Researcher: The target is the bacteriophage regulatory protein CI: MEILHSVEYAPAEARHMFDGRKAENIRIINVRGDSMSGTIEPGDLLFVDISVKSFDGDGIYAFLYDDTAHVKRLQKMKDKLLVISDNKSYAAWDPIEKDEMNRVFVFGKVIGSMPQTYRKHG

The starting nanobody, numbered sequentially, is: QVQLVESGGGLVQPGGSLRLSCAASGFTISSYAMTWVRQAPGKGPEWIAVITENGQEARTDSTKGRFTISRDNAKNTLYLQMTSLKPEDTALYYCAKIEFDDDTKFYRGPGTQVTVSS

Backbone model:
């Protein structure tokens, strides 16, 4: 599934998620883990604005940390970056200190999500 | 099947240059974000450079702009151009395909050793 093609064929009722944003900046990714459950469920499609290259305010981000990729809530707290799983059964990370920020690469900011659940009719 | 094979490492004096290569097969590198990661003895892994599907590049500040990621889509090959090498750059360097599916480690190659010593 190519990312730009999925955005072009998104249902009309979902198009407002792109308000003020260029379609070429939106990447769609799947989430299989449950660390953000309550907000993003396993199997949801995430709409990620890849023009956001760094932390630009509290929110949900797709980012790389050392050798792993993550979707988590990032929150600025003074000179630290909090990394929060919305599923409360997961412990929050130790905050990322100012001198550790080079371990983080922001791929983009999650601007919306859409459930992708099969429903049997019949 | 997906494979990544790194090459181009070796022993080099401080101040020297190397170009690392990562030959990919079983998938198209331009369809994924790709990264170079290094791991020095006794240390955790560190991403050092990323190139996205649409060709945007980023590099970690820790290398002070000395390393440049690139790719040749026709050869399905990723590169890391390293200059002004320092002893602290001694590490196993590997390329990886970035996937966001489950907070797991990247799919990676076996790596190529870079040793910077006089």
């Amino acid at each position: 599934m190519e990312i730009l093609h999925s955005v072009e064929y998104a249902p009309a009722e979902a198009r407002h998620m792109f308000d003020g944003r260029k379609a070429e900046n939106i990447r769609i990714i799947n989430v299989r883990g449950d660390s953000m459950s309550g907000t993003i469920e396993p199997g949801d499609l995430l709409f990620v604005d890849i023009s956001v290259k760094s932390f630009d305010g509290d929110g949900i981000y797709a980012f790389l940390y050392d050798d792993t990729a993550h979707v988590k809530r990032l929150q600025k707290m003074k000179d630290k970056l909090l990394v929060i799983s919305d599923n409360k059964s997961y412990a929050a990370w130790d905050p990322i200190e100012k001198d550790e920020m080079n371990r983080v690469f922001v791929f983009g900011k999650v601007i919306g999500s859409m459930p992708q659940t099969y429903r049997k009719h019949g | 099947q997906v494979q990544l094979v790194e090459s181009g490492g070796g022993l080099v004096q401080p101040g020297g240059s190397l170009r690392l290569s990562c030959a990919a097969s079983g998938f198209t590198i331009s369809s994924y974000a790709m990264t170079w990661v290094r791991q020095a003895p006794g240390k955790g892994p560190e991403w050092i450079a990323v190139i996205t599907e649409n060709g945007q590049e980023a590099r970690t500040d820790s290398t002070k702009g000395r390393f440049t990621i690139s790719r040749d889509n026709a050869k399905n090959t990723l590169y890391l151009q390293m200059t002004s090498l320092k002893p602290e750059d001694t590490a196993l360097y590997y390329c990886a395909k970035i996937e966001f599916d489950d907070d797991t480690k990247f799919y990676r190659g076996p790596g190529t050793q870079v040793t910077v010593s006089s």

All structures and outcomes here are computed predictions, with no experimental check.

Consider A33W in CDR1 with I98T and D101T in CDR3. Do they raise, lower or preserve binding?

Modeller: They lower predicted binding, so the start remains the parent. The edits add a bulky ring and replace a hydrophobic residue and an acid with threonines. Neither design docks reliably, so contacts cannot explain the loss.

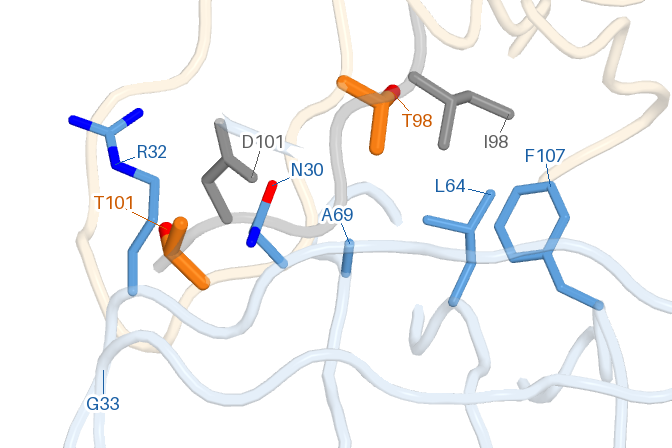
D101T and I98T, with old side chains gray, new ones orange, and target residues including Arg32, Leu64 and Ala69 blue. Each close-up shows one of several predicted models, with close polar atoms joined by dashes; the text follows the consensus of the predictions, so the two can differ.

Researcher: Do E99G, D101W and F106W, all in CDR3, improve complementarity?

Modeller: No, predicted binding worsens. The loop loses two acids and gains a flexible glycine and two large indoles, but its position on the target remains uncertain.

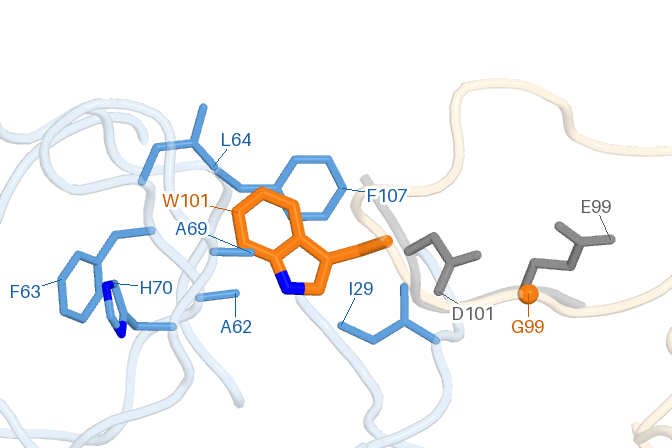
D101W and E99G near target Phe63, Leu64 and His70, with the parent overlaid on the mutant's pose.

Researcher: I98N with D101I: good or bad for binding?

Modeller: Bad; modelled affinity drops. CDR3 turns polar at 98 and hydrophobic at 101, with no dependable structure to show which matters.

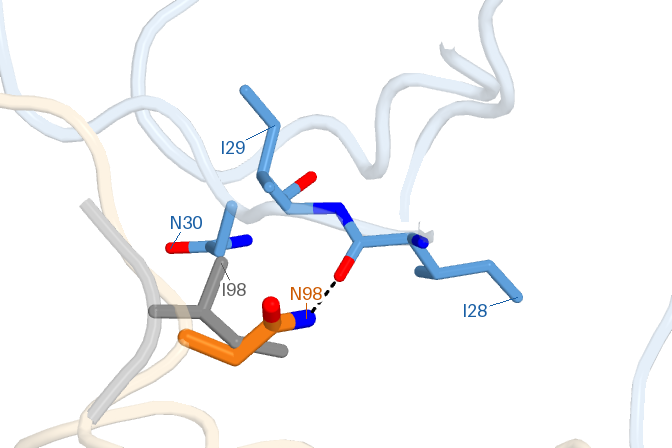
I98N near target Ile28, Ile29 and Asn30, with the parent overlaid on the mutant's pose.

Researcher: Does the Q56R mutant bind more or less tightly than the parent?

Modeller: Less tightly, by prediction. A neutral CDR2 amide becomes a longer, positive side chain, and the binder still has no convincing placement.

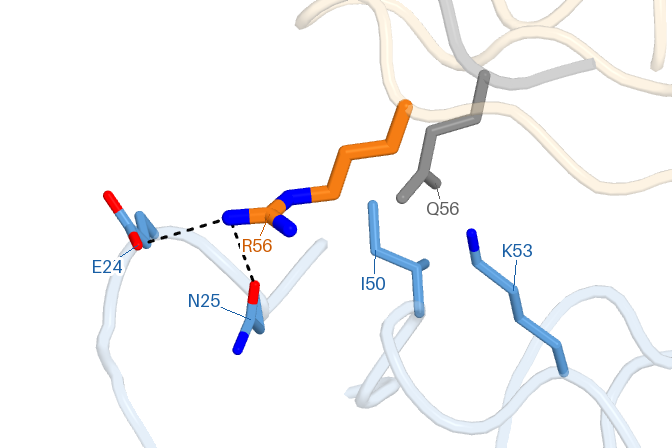
Q56R with target Glu24, Asn25, Ile50 and Lys53.

Researcher: Is the binder improved by V50E and F100Y?

Modeller: It appears not; computed binding worsens. One edit puts a charge at a hydrophobic CDR2 position, and the other adds a hydroxyl to a CDR3 ring. The docking is too uncertain to blame either.

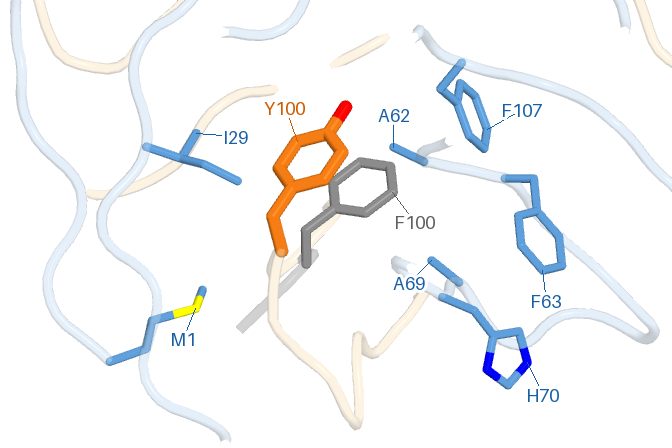
F100Y with target Ala62, Phe63, Ala69 and Phe107.

Researcher: Consider E53D, F100V and D103Y. What happens to binding?

Modeller: It is predicted to fall. A CDR2 acid shortens, while CDR3 loses one ring and gains another in place of an acid. There are no trustworthy contacts to interpret.

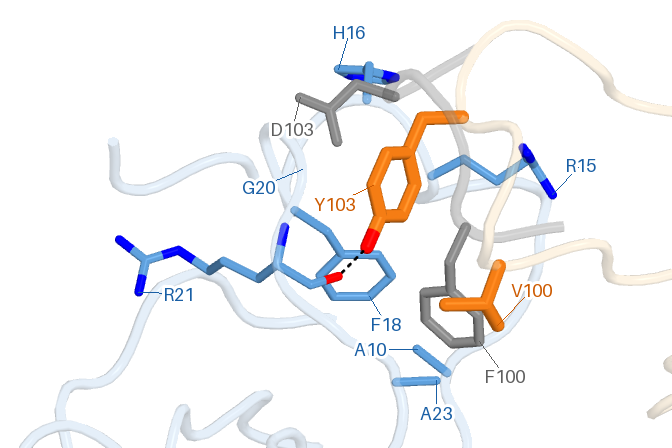
F100V and D103Y near target Arg15, His16 and Phe18, with the parent overlaid on the mutant's pose.

Researcher: Do N54D and Q56R together improve the fit of CDR2?

Modeller: Yes, predicted binding improves, and this mutant becomes the parent. It docks credibly, with binder Asp54 forming a salt bridge to target Arg27. Binder Arg56 rests on target Ile50 and hydrogen bonds to the backbone there and at Phe107, despite the target's positive Lys53 nearby. Since Q56R alone does worse, N54D makes the difference, though it may need the arginine alongside it.

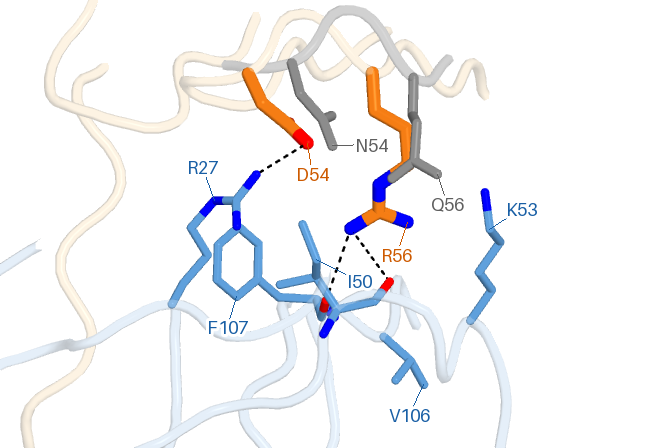
Q56R and N54D with target Arg27, Ile50, Lys53 and Phe107.

Researcher: R56M with I98L: a good or bad idea?

Modeller: Bad; predicted binding drops sharply and the pose becomes unreliable. Methionine cannot donate the side-chain hydrogen bonds of binder Arg56, and leucine changes the branching where binder Ile98 meets target Leu64. Either could contribute.

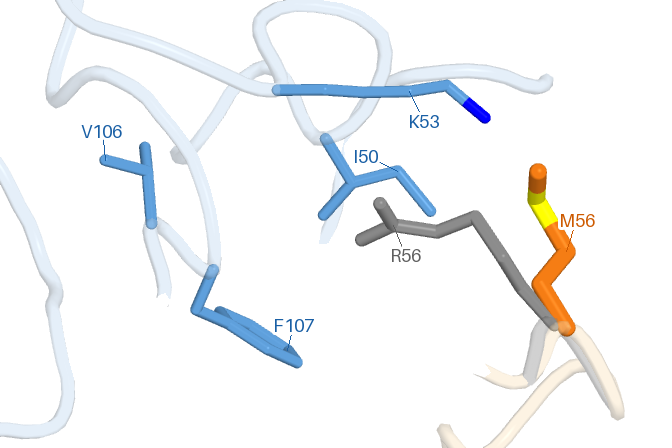
R56M overlaid on the parent's pose, with target Ile50, Lys53 and Phe107.

Researcher: Does the mutant with E53D, D54M and F106L bind more or less tightly?

Modeller: Far more tightly, by prediction, and all three edits carry forward. Binder Asp53 keeps the salt bridge that glutamate makes to target Arg27, while Met54 only lies against that arginine. Where binder Phe106 touches just target Asp67, leucine also reaches Leu64 and Thr68 and pairs its backbone with Asp67, perhaps because a smaller side chain lets CDR3 sit closer. Binder Asp101 gains contact with target Val31, and binder Glu99 loses a salt bridge to target Arg32. No single edit can take the credit.

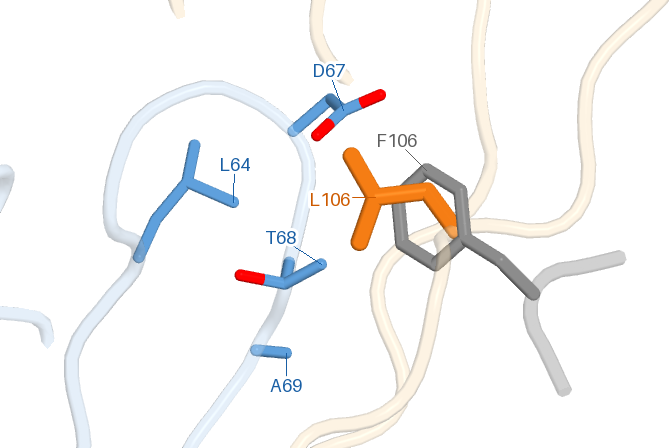
F106L with target Leu64, Asp67, Thr68 and Ala69.

Researcher: Is the binder improved by R56Q, D103N and L106F?

Modeller: It appears not; modelled binding is far worse, with no settled pose. In the parent, CDR3's Asp103 hydrogen bonds to target His70 and forms a salt bridge with target Lys72, a charge pairing that asparagine cannot keep. The other edits remove the arginine lying against target Lys53 and the leucine against target Leu64, so the cause may be shared.

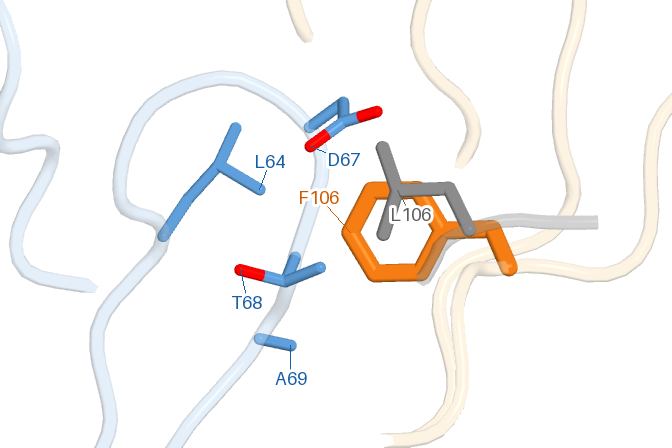
L106F with target Leu64, Asp67, Thr68 and Ala69.

Researcher: Consider D101Q and L106Q. Is binding raised, lowered or preserved?

Modeller: Greatly lowered in the prediction, and the docking turns uncertain. Binder Asp101 hydrogen bonds to the backbone of target Arg32 and Gly33, which may require a short acid. Glutamine at 106 would also bring a polar group toward the target's hydrophobic Leu64.

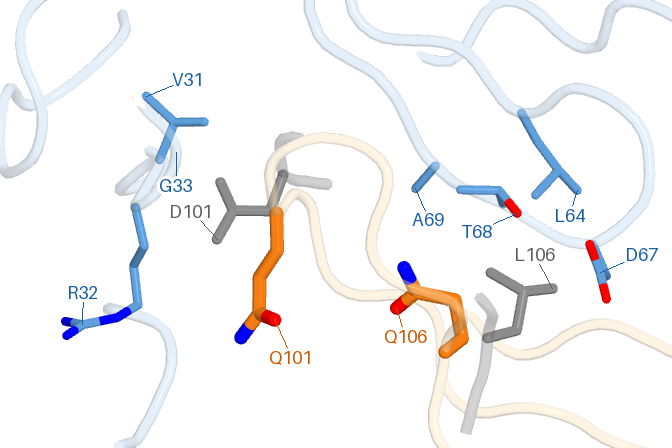
D101Q and L106Q with target Arg32, Gly33, Leu64 and Asp67.

Researcher: Do V50W and M54E in CDR2 improve complementarity?

Modeller: No, expected binding is much worse, and no reliable pose emerges. In the parent, Val50 sits against target Phe105 and Met54 against target Arg27. Tryptophan may be too large for valine's space, but its effect cannot be separated from the glutamate's.

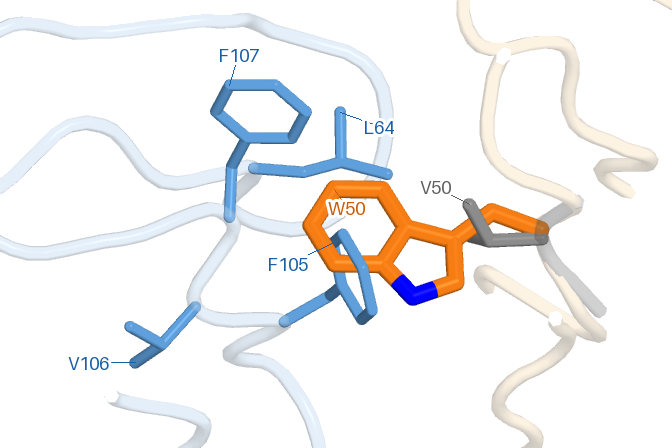
V50W overlaid on the parent's pose, with target Leu64, Phe105 and Phe107.

Researcher: M54D alone: good or bad for binding?

Modeller: Good; predicted affinity rises, and this is the new parent. Local contacts do not explain it, since methionine rests on target Arg27 while aspartate only grazes Arg27 and Ile50. The benefit may be indirect: binder Trp47 and Arg56 gain hydrogen bonds to the backbone of target Asp66 and Phe107, respectively. Arg56 also escapes the nearby charge of target Lys53, although binder Tyr94 loses a hydrogen bond to target Asp67.

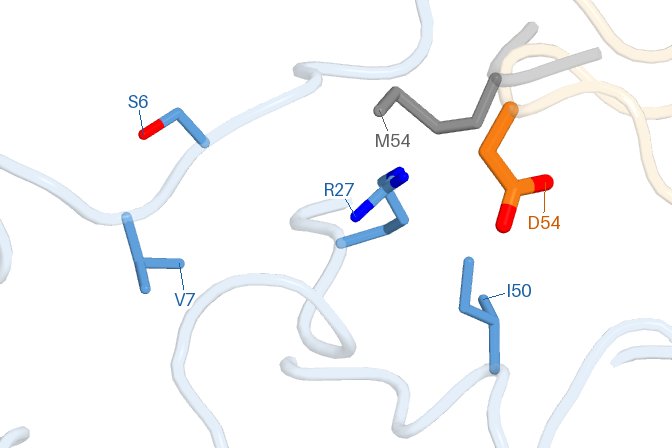
M54D with target Ser6, Val7, Arg27 and Ile50.

Researcher: With F100R and L106I, is binding tighter or weaker than the parent's?

Modeller: Far weaker, as modelled, and the placement becomes doubtful. Binder Phe100 occupies a hydrophobic patch of target Ala62, Phe63, Ala69 and Phe107, probably a poor home for a charge. Isoleucine, branching close to the main chain, might also disturb the backbone pairing with target Asp67.

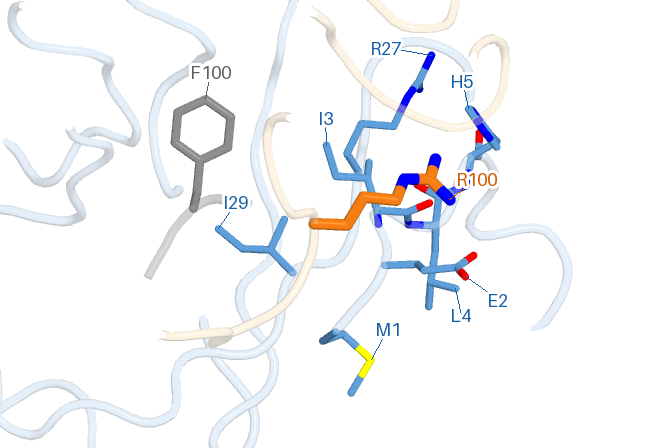
F100R overlaid on the parent's pose, with target Ile3, His5, Arg27 and Ile29.

Researcher: Is the binder improved by I98M and E99W?

Modeller: It appears not; predicted binding worsens. The original CDR3 residues only brush the target, whereas Met98 lies against target Leu64 and Trp99 against target Glu2. Binder Thr35 also reaches Leu64. The added contacts leave the loss unexplained, and show that more contact need not mean a better design.

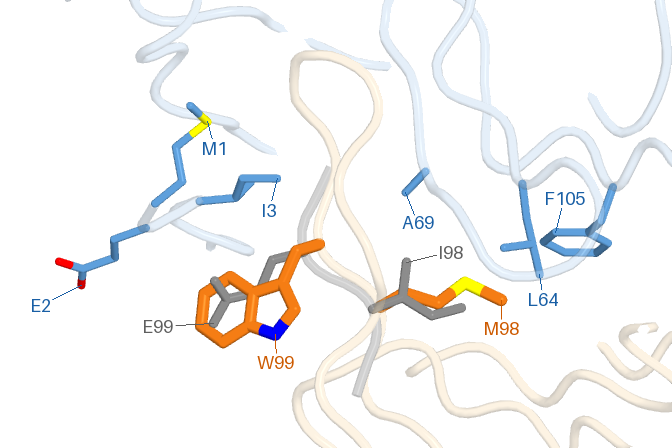
E99W and I98M with target Met1, Glu2, Leu64 and Ala69.

Researcher: Consider D53Q, D101S and L106D. Which way does binding move?

Modeller: Steeply down, by prediction. Binder Gln53 loses the aspartate's bonds to target His5 and Arg27, and Ser101 loses those to the backbone of target Arg32 and Gly33. Binder Asp106 leaves target Leu64 and scarcely meets Asp67, which may repel it. Binder Asp54 gains a salt bridge to Arg27, apparently too little to offset three weakened sites.

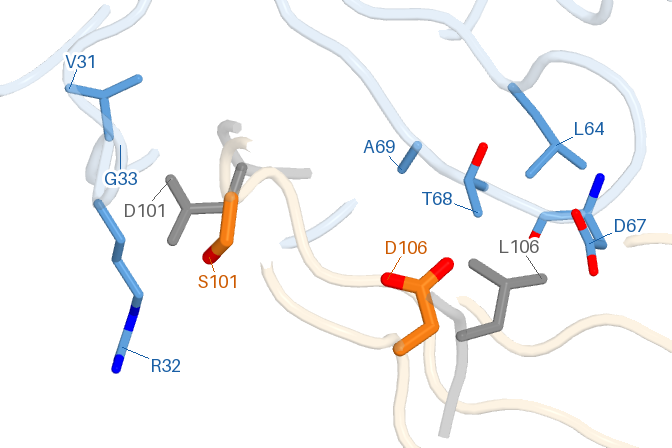
D101S and L106D with target Arg32, Gly33, Leu64 and Asp67.

Researcher: Do S31G, T52K and L106Y, one in each CDR, improve the fit?

Modeller: No, computed binding is far worse. Gly31 gives up a faint contact with target Ile3, while Tyr106 touches more of the target but loses the backbone bond to its Asp67. Binder Thr52 simply rests on target Phe107; lysine also reaches Phe105 and bonds to the backbone of Ile50 and Phe107. It may displace binder Arg56, which loses its contacts with target Lys53, Phe105 and Val106.

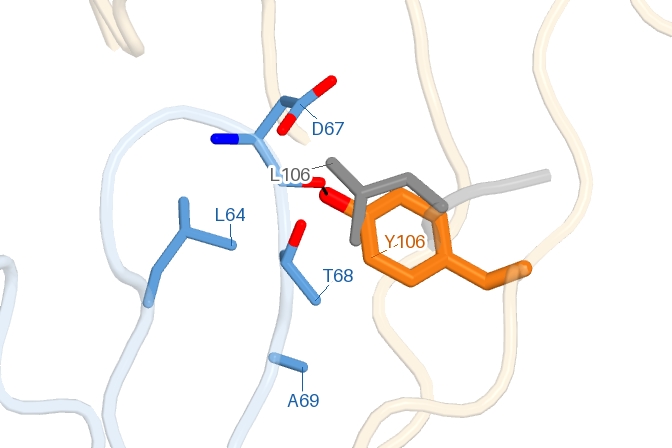
L106Y with target Leu64, Asp67, Thr68 and Ala69.

Researcher: S31T with D103V: good or bad?

Modeller: Bad; predicted affinity drops. Binder Thr31 makes no lasting contact. Valine at 103 forfeits the salt bridge to target Lys72, the hydrogen bond to His70 and the backbone pairing with Ala69. That seems the likelier cost, even though binder Asp101 gains a salt bridge to target Arg32.

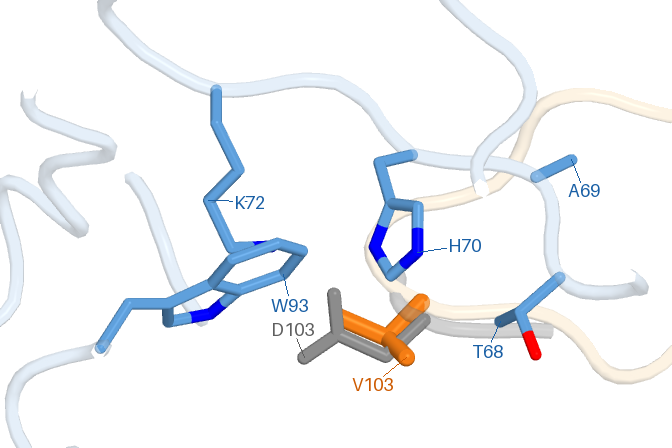
D103V with target Thr68, Ala69, His70 and Lys72.

Researcher: Which design ranks highest overall?

Modeller: The one carrying E53D, N54D, Q56R and F106L. It is predicted to bind far better than the start, with moderate confidence in its interface. Its sequence is: QVQLVESGGGLVQPGGSLRLSCAASGFTISSYAMTWVRQAPGKGPEWIAVITDDGREARTDSTKGRFTISRDNAKNTLYLQMTSLKPEDTALYYCAKIEFDDDTKLYRGPGTQVTVSS

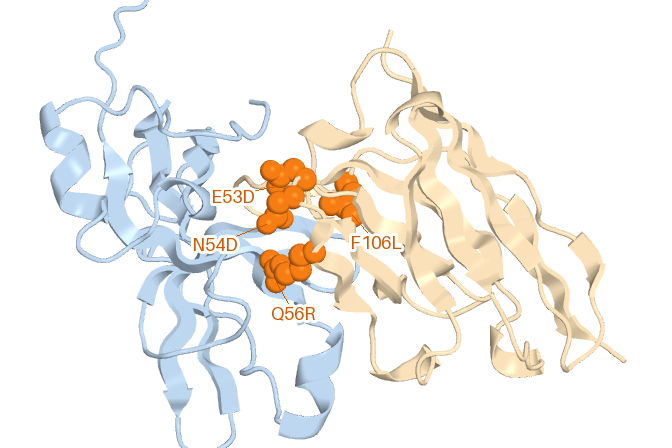
The final complex, with the target pale blue, the binder pale orange and side chains that differ from the start as orange spheres.

Researcher: What does this target want from a binder?

Modeller: The predictions favor a hydrophobic centre flanked by short acids. Binder Phe100 covers the patch around target Phe63, while binder Ala33, Val50, Thr52, Ala58 and framework Trp47 meet target Phe105 or Phe107. Leucine suits binder position 106, touching target Leu64 while its backbone pairs with Asp67.

Around that centre, they favor aspartate at 53 for target His5 and Arg27, at 101 for the backbone of target Arg32 and Gly33, and at 102 and 103 for target Lys72. Binder Arg56, which bonds to the target's backbone, does best alongside Asp54.

Designs fare worse when they put charge at 50, 100 or 106, bulk at 50 or 52, or aromatic rings at 106, or when they replace the acids at 101 and 103. Most of those edits come in combination, so each preference is an inference.